# Nanobody design against an Arthrodermataceae methyltransferase type 12 domain-containing protein

The nanobody covers a patch of helices and adjoining loops on its target, a methyltransferase type 12 domain-containing protein from Arthrodermataceae. This surface offers leucine and proline side chains, exposed backbone and several charged residues.

Target sequence: MSNVAATNEAHFNASASTYESRFAEALRIIGNEVGERSGWICPRWADMTGNAKSFRMLDYACGAGSMTRALLSHVSEVIGIDISQNMVEEYNKNITALGLPADKMFAKKGNLLSEKPSEEFSEPEYFNFDLVIIGFALHHFESPAFAMKRLVERLAPGGILVVLDFTEHTLKVEEGVTASGFGPGLRRQFEDAGVGDEFDYVIPDRGVMHGKPPKELRYFLARGERPKSTTLQS

Starting nanobody: QVQLQESGGGLVQPGGSLRLSCAASGFDFDEVVSSWVRQAPGEGREWVSSIIGRSTRPYYADSVKGRFTIARDNVKNTLYLLMDSLKSDDTAVYYCARYDLFTFEQSWGQGTQVTVSS

Backbone model:
């Protein structure tokens, strides 16, 4: 018989309006921080004027699209990918709720980390992104290192990987790195995945209230670049 | 308090031009989608054009691409729609709308009538 306790816990959690308000507030705070740091994330955006050049973003494990919306003003196209059909539907509903057309900004159900992703994700439109972002999801994967490598395969040369996660989760999964060595551990992960160029990270001064019961959690933003070309003689 | 007020509508002959204005207050353009949406008599609302956040990157419906231009003046807190080569099919009430990028809260102006008639 179904697990009534798990079902009841889900129902009780979903009915907590204060919980939804605090979760939405956390996403707003994080989104504002990401948006304010857009020049640090991608310096090229500062040179964009008028009808800017193509800039394609992949939002992996996109959920309802909070990271997409934080950077939406800087990109010409976004593809979100999430393993949850419910999240994909929410993402697409939210794009529609913003009054935006779905042909350039949408999500698809998928798993790029499986041994054999759906044949659709072998199509050219799922490669050569200028930016791949993954927010608050890497700690859920069995191998964050493998996940990062698979995501880097989706970047164009010179493309940017952006990772957000809570500092508590990253420190737990990173073996051998002390608190004082937090940045070197992240750098090594980016380097090992092939996106160590121009690596940098920041831990915003303002944390967010998250969890049950709510507590203030600190989080990081990290960015790094894939090498531009292997044909260079330099 | 969020406020949106459209102006600049009127009667115009086919092939003519109009500039719509939307005076805005009570929110930061950087945190919203700013849009023009129109509604012809007896029909549903039709998205026309948007600017997202602080970007100048415009988005247009296929039906108006090449004829309409969306612009924004952050000093005056005003959103514009420059309409050229107007057709009878463009006859509608034009609304200025903003959508909060994080809460999805919507705010709408009262609309301004555009009539394209020979």
């Amino acid at each position: 018989m179904s697990n009534v306790a798990a079902t009841n816990e889900a129902h009780f959690n979903a009915s907590a309006s204060t919980y939804e308000s605090r979760f939405a507030e956390a996403l707003r705070i994080i989104g504002n921080e990401v948006g304010e740091r857009s020049g640090w994330i991608c310096p090229r955006w500062a040179d964009m004027t008028g009808n800017a050049k193509s800039f394609r973003m992949l939002d992996y494990a996109c959920g309802a699209g909070s990271m997409t919306r934080a950077l939406l003003s800087h990109v010409s196209e976004v593809i979100g990918i999430d393993i949850s059909q419910n999240m994909v539907e929410e993402y697409n509903k939210n794009i529609t709720a913003l009054g935006l057309p779905a042909d350039k900004m949408f999500a698809k159900k998928g798993n790029l980390l499986s041994e054999k992703p759906s044949e659709e994700f072998s199509e050219p439109e799922y490669f050569n992104f200028d930016l791949v972002i993954i927010g608050f999801a890497l700690h859920h994967f069995e191998s964050p290192a493998f996940a990062m490598k698979r995501l880097v395969e989706r970047l164009a040369p010179g493309g940017i990987l952006v990772v957000l996660d809570f500092t508590e989760h990253t420190l737990k999964v990173e073996e051998g790195v002390t608190a004082s060595g937090f940045g070197p551990g992240l750098r090594r992960q980016f380097e090992d995945a092939g996106v160590g160029d121009e690596f940098d990270y920041v831990i915003p001064d303002r944390g967010v209230m998250h969890g049950k019961p709510p507590k203030e959690l600190r989080y990081f933003l990290a960015r790094g670049e894939r090498p531009k070309s292997t044909t260079l003689q330099s | 308090q969020v406020q949106l007020q459209e102006s600049g509508g009127g009667l115009v002959q086919p092939g003519g031009s109009l500039r719509l204005s939307c005076a805005a207050s009570g929110f930061d353009f950087d945190e919203v989608v700013s849009s023009w949406v129109r509604q012809a008599p007896g029909e549903g609302r039709e998205w026309v054009s948007s600017i997202i956040g602080r970007s100048t990157r415009p988005y247009y419906a296929d039906s108006v691409k090449g004829r309409f231009t969306i612009a924004r003046d952050n000093v005056k807190n005003t959103l514009y729609l420059l309409m050229d080569s107007l057709k009878s099919d463009d006859t509608a009430v034009y609304y200025c709308a903003r959508y909060d990028l994080f809460t999805f809260e919507q705010s709408w102006g009262q609309g301004t009538q555009v009539t394209v008639s020979s």

Residues are numbered sequentially along each chain, not by an antibody scheme. At the start, the binder's Val33, Tyr99, Leu101 and Phe104 gather around target Leu98. In CDR2, Ile52 lies against target Leu72, Ser73 and Leu100, while its neighbours hydrogen-bond to the target's backbone. All structures and outcomes described here are computed predictions, and none has been checked by experiment.

1. Glu31Asp in CDR1 with Arg57Tyr in CDR2 ranks lower than the starting design. Arg57 lies against target Ala52, Val75 and Ser76 and hydrogen-bonds to the backbone of Lys53, whereas tyrosine meets only target Asn51 and Ser76. Neither acid at position 31 makes a lasting contact, so the losses at 57 are the likelier cause.

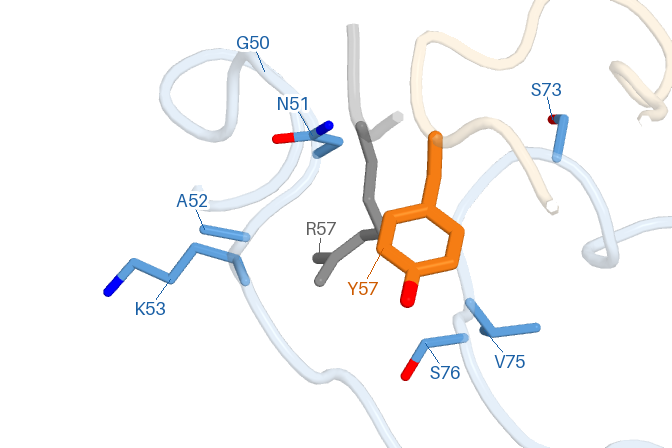
Arg57Tyr, with the old side chain in gray, the new one in orange and target residues, including Asn51, Lys53 and Ser76, in blue. Throughout, dashed lines are the polar contacts of just the one model drawn; the discussion ignores those that don't recur across predictions.

2. Arg54Pro in CDR2 and Leu101Met in CDR3 leave the ranking about level, and the starting design stays. Proline grazes target Ser73, where arginine had no stable contact. Methionine rests on target Arg69 and Leu72, giving up leucine's contact with Leu98 and a backbone hydrogen bond to Arg69. The gains and losses may cancel.

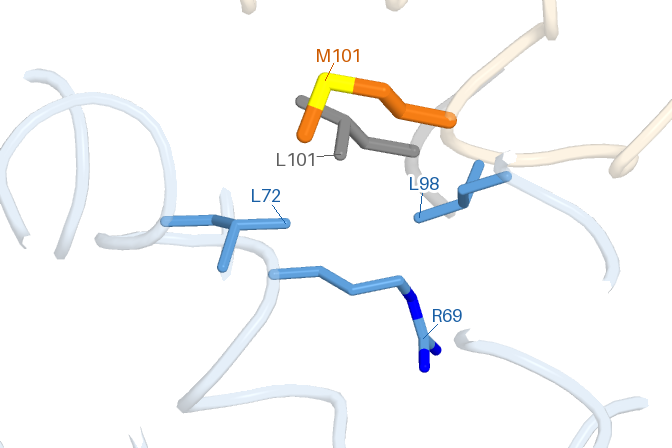
Leu101Met beside target Arg69, Leu72 and Leu98.

3. The mutant carrying Arg57Trp and, in CDR3, Tyr99Ala ranks far higher than the start. Tryptophan loses the bond to target Lys53 but spreads across Met48, Ser54, Phe55, His74, Val75 and Ser76. Alanine keeps the contact with target Leu98 and releases Gly99. The binder shifts: Glu31 gains a salt bridge with target Arg28 and Ser50 bonds to the backbone of target Gly99, although binder Ser55 and Tyr59 each lose a hydrogen bond. A broad ring at 57 and less bulk at 99 may let the binder seat better, but their contributions cannot be separated. Both mutations are carried forward.

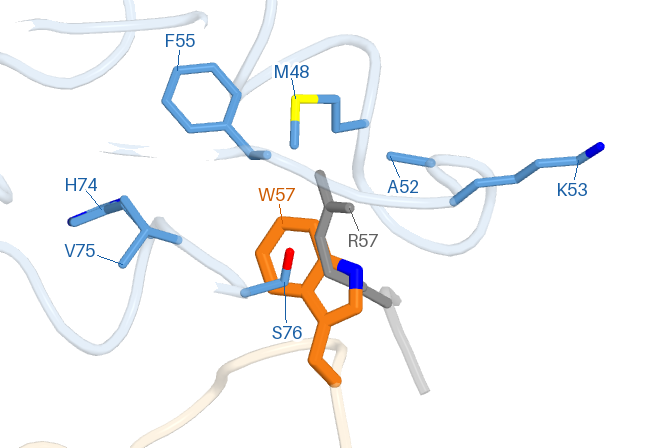
Arg57Trp among target Met48, Phe55, His74, Val75 and Ser76.

4. Glu31Val, Ser55Thr, Asp100Thr and Thr103Gln, spread over all three CDRs, are expected to hurt badly. In the best design so far, Glu31 and Asp100 form salt bridges with target Arg28, Thr103 brushes it, and Ser55 rests on target Ser73. Removing both acids is a plausible cause, but the mutant cannot be placed reliably, so its contacts are unknown.

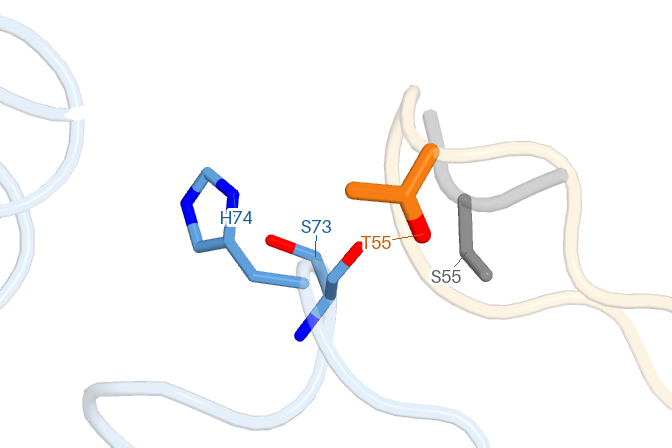
Ser55Thr near target Ser73 and His74, with the mutant superimposed on the earlier pose.

5. Combining Thr56Ser and Tyr59Trp in CDR2 with Phe102Arg and Gln106Asn in CDR3 gives a lower rank. Phe102 lies on target Leu27 and Arg28; its replacement brings a positive charge close to Arg28, and both salt bridges disappear as the pose shifts. Repulsion is therefore a reasonable suspect. Positions 59 and 106 keep their bonds to the backbone of target Ser76 and Ala97, while position 56 trades packing on target Thr49 for a slight touch on Gly50.

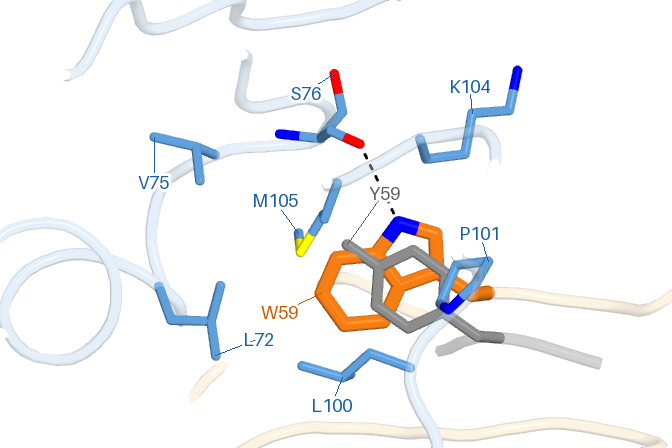
Tyr59Trp with target Ser76, Leu100, Pro101, Lys104 and Met105.

6. Arg54Pro, Trp57Tyr, Leu101Met and Phe104Leu together are expected to help, and all are kept. In a shifted pose, Pro54 gains a contact with target Ser73, and Tyr57 covers target Ala52, Lys53, Ser54 and Ser76 in place of tryptophan's wider patch. Met101 moves from target Leu98 to Leu72 while preserving its backbone bond to Arg69. In CDR3, Leu104 retains target Asn94 and Leu98 but leaves Arg69. The binder's Glu31 salt bridge is lost. Since the mutations at 54 and 101 made little difference in mutant 2, the gain may come from the other two or from the changed surroundings.

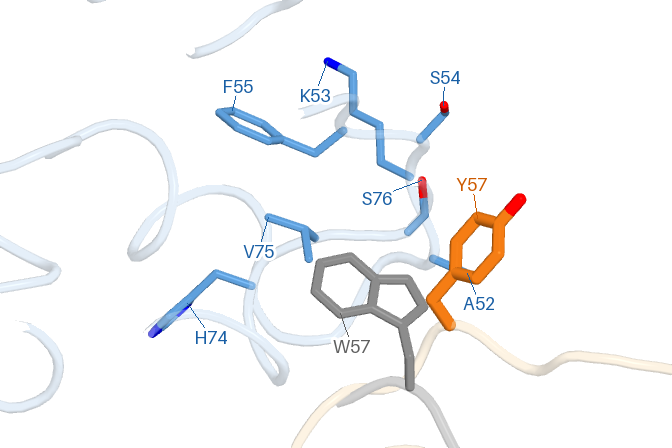
Trp57Tyr alongside target Ala52, Lys53, Ser54 and Ser76.

7. With Tyr57Arg and Phe102Asp, the binder ranks lower than the best design so far. Arginine bonds to the backbone of target Lys53 and still meets Ser76, but abandons Ala52 and Ser54. Binder Tyr59 also loses its packing on target Ser76 and Leu100. Asp102, replacing a ring that now has no regular partner, only skims target Arg28 and Arg69, apparently too little to offset the reduced CDR2 packing.

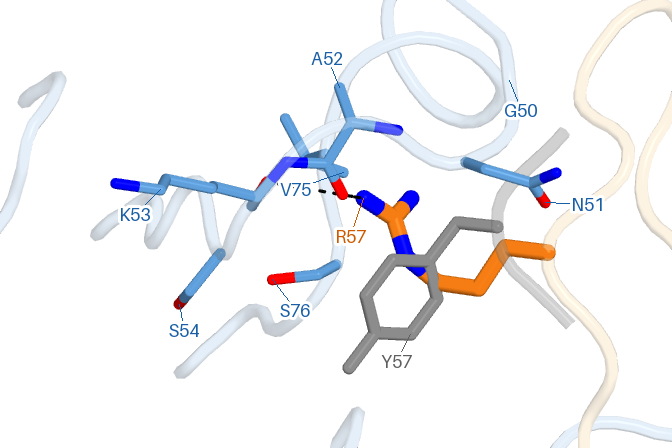
Tyr57Arg near target Ala52, Lys53, Ser54 and Ser76.

8. Val33Ile in CDR1 plus Phe102Leu ranks far lower. Val33 sits against target Leu98 and Leu100, while Phe102 has no persistent contact. An extra methyl group might crowd those leucines, but the mutant has no dependable pose to show this, and an effect of position 102 on loop shape remains possible.

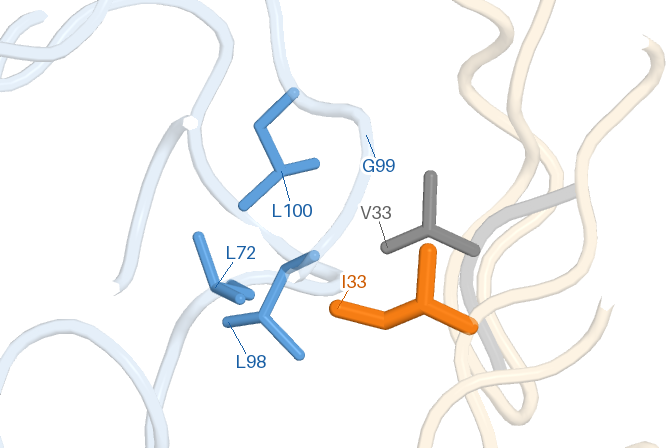
Val33Ile beside target Leu72, Leu98, Gly99 and Leu100.

9. The CDR2 pair Ile52Thr and Thr56Ala is expected to hurt. Isoleucine spans target Leu72, Ser73 and Leu100, but the smaller, polar threonine scarcely reaches Leu100, and the binder moves. Position 56 makes only faint contacts before and after, which points to lost hydrophobic packing at 52.

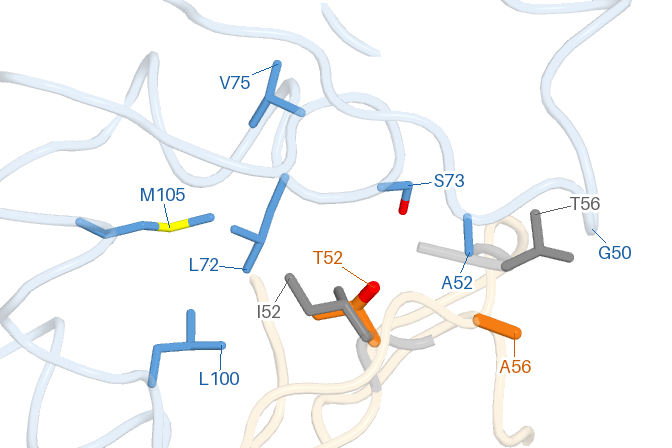
Ile52Thr and Thr56Ala with target Ala52, Leu72, Ser73 and Leu100.

10. Ser50Ile and Tyr59Phe, also in CDR2, rank much lower. Both remove a hydroxyl: Ser50 hydrogen-bonds to the backbone of target Gly99, and Tyr59 to that of target Val75 and Ser76. The replacements still pack around target Pro101 but make none of these bonds. As the pose shifts, framework Trp47 loses its own bond to target Gly99, and binder Lys65 approaches the like-charged target Lys104. Nonpolar contact seems a poor substitute for these hydrogen bonds.

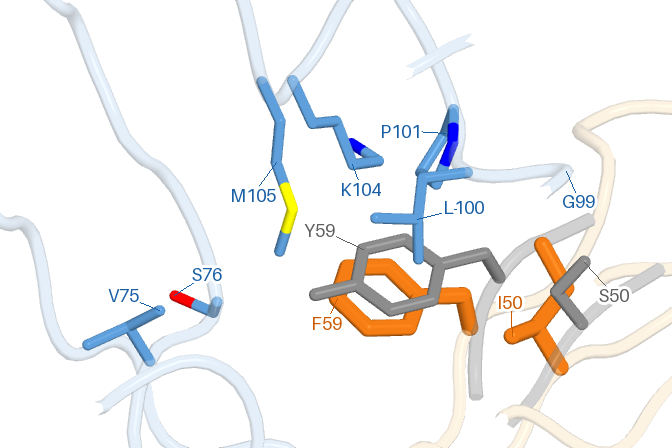
Ser50Ile and Tyr59Phe among target Val75, Ser76, Gly99 and Pro101.

11. In CDR3, Asp100Tyr with Thr103Gly is expected to hurt severely. Asp100 only grazes target Leu98, Thr103 has no consistent partner, and the mutant's placement is uncertain. The contacts do not explain this result, though a bulky ring and a flexible glycine could alter the loop.

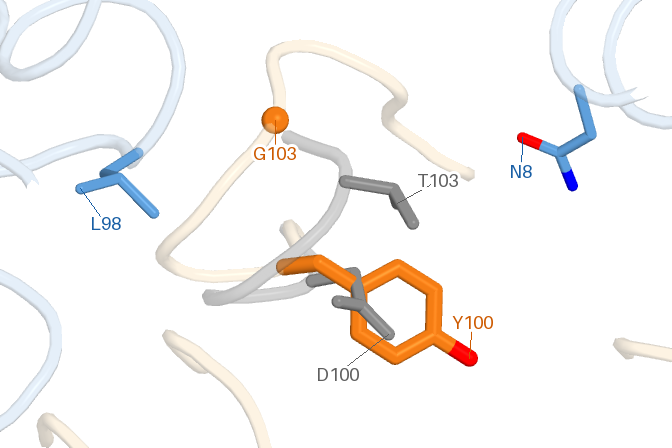
Asp100Tyr and Thr103Gly with target Asn8 and Leu98, the mutant overlaid on the earlier pose.

12. The Thr56Gly and Tyr57Asp mutant ranks far lower. Tyrosine's packing on the target's Ala52 to Ser54 stretch and Ser76 gives way to glancing contacts with target Gly50 and Ser73, and glycine loses threonine's light touches. The binder shifts, bringing Gln106 onto target Phe12 and pulling Tyr59 off target Ser76. A short, charged side chain probably cannot cover the loop as a ring does.

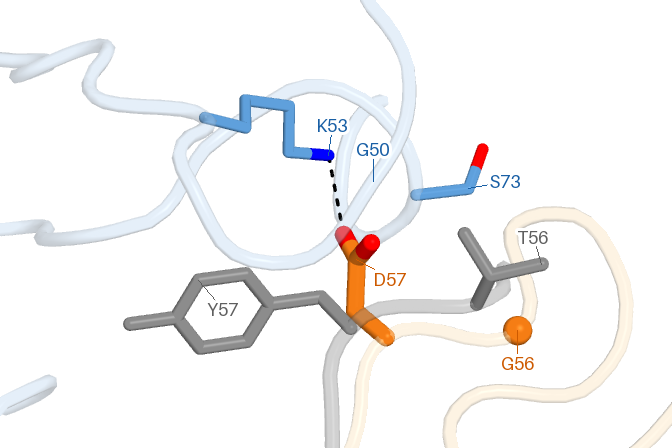
Thr56Gly and Tyr57Asp near target Gly50, Lys53 and Ser73, with the earlier binder superimposed on the new pose.

13. Ile52Leu, Tyr57Phe, Ala99Thr and Gln106Ser are together expected to hurt greatly. Each alters an existing contact: Ile52 on target Leu72 and Leu100, Tyr57 on the loop around target Lys53, Ala99 on target Leu98, and Gln106 bonded to the backbone of target Ala97. Modest changes may add up, but no trustworthy pose emerges and none can be singled out.

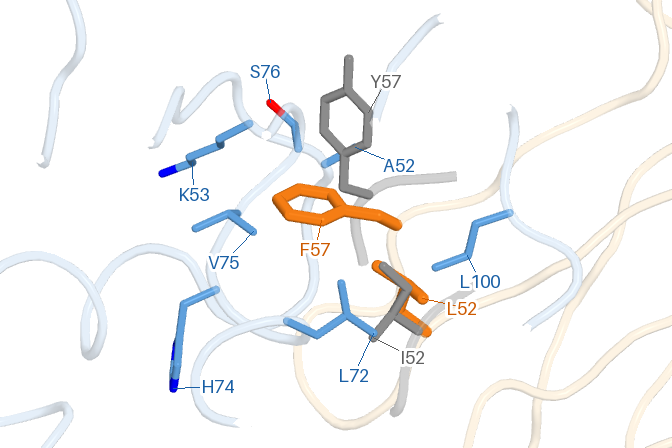
Ile52Leu and Tyr57Phe beside target Ala52, Lys53, Leu72, Ser76 and Leu100.

14. Asp100Val with Met101Leu ranks lower. Valine brushes target Leu98 as aspartate does, and leucine keeps both the packing on target Leu72 and the backbone bond to Arg69. Elsewhere, binder Tyr59 exchanges target Leu100 for Met105, and binder Trp47 and Thr56 gain contacts. These changes offer no clear reason for the drop.

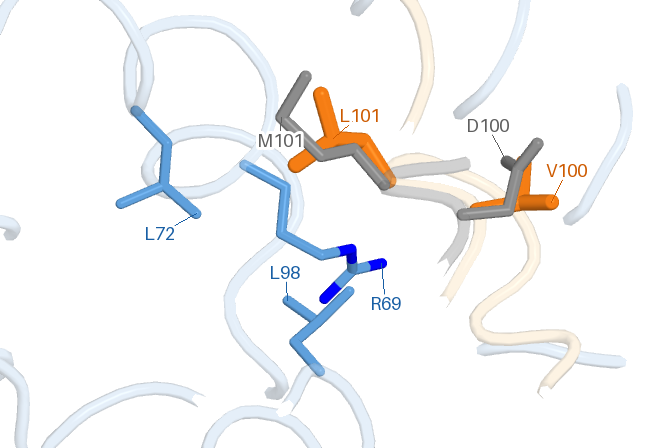
Asp100Val and Met101Leu with target Arg69, Leu72 and Leu98.

15. Ser50Tyr, Phe102Trp, Leu104Asp and Glu105Met give a mutant that ranks far lower. Beforehand, Ser50 bonds to target Gly99 and Leu104 rests on target Asn94 and Leu98, while positions 102 and 105 have no stable partners. Crowding at 50 or a charge beside target Leu98 could be responsible, although the new pose is too uncertain to tell.

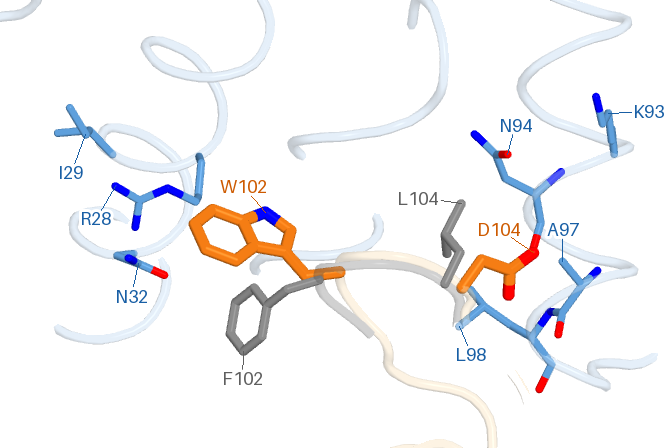
Phe102Trp and Leu104Asp near target Arg28, Asn94 and Leu98, with the mutant overlaid on the earlier pose.

The best design overall is mutant 6, which carries Arg54Pro, Arg57Tyr, Tyr99Ala, Leu101Met and Phe104Leu relative to the start. It ranks far higher than the starting nanobody, and its interface is predicted with confidence.

Final nanobody: QVQLQESGGGLVQPGGSLRLSCAASGFDFDEVVSSWVRQAPGEGREWVSSIIGPSTYPYYADSVKGRFTIARDNVKNTLYLLMDSLKSDDTAVYYCARADMFTLEQSWGQGTQVTVSS

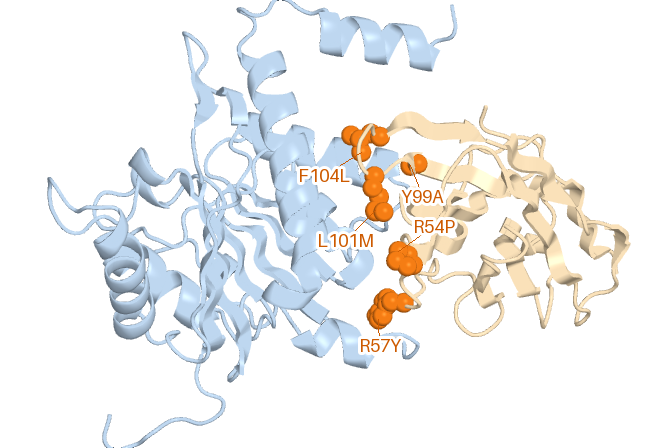
The final complex, with the target in pale blue, the binder in pale orange and side chains that differ from the start as orange spheres.

The predictions favor a binder that covers target Leu72, Leu98 and Leu100 with nonpolar, nonaromatic side chains: Val33, Ile52, a small Ala99, Met101 and Leu104. Around these, they favor hydrogen bonds to exposed target backbone, from Trp47 and Ser50 to Gly99, from Tyr59 to Val75 and Ser76, and from Gln106 to Ala97. Binder position 57 does best with tryptophan or tyrosine, although tyrosine appears in a lower-ranked mutant of the starting design, so context seems to matter.

The changes to avoid are removing the hydroxyls at binder positions 50 and 59, making 52 smaller and polar, putting an acid at 57 or 104, and placing positive charge near target Arg28. Enlarging Val33 also looks risky, and every mutant that replaces Asp100 ranks lower despite that residue's slight contact in the final pose. Because all mutations came in groups, these single-position preferences remain inferences.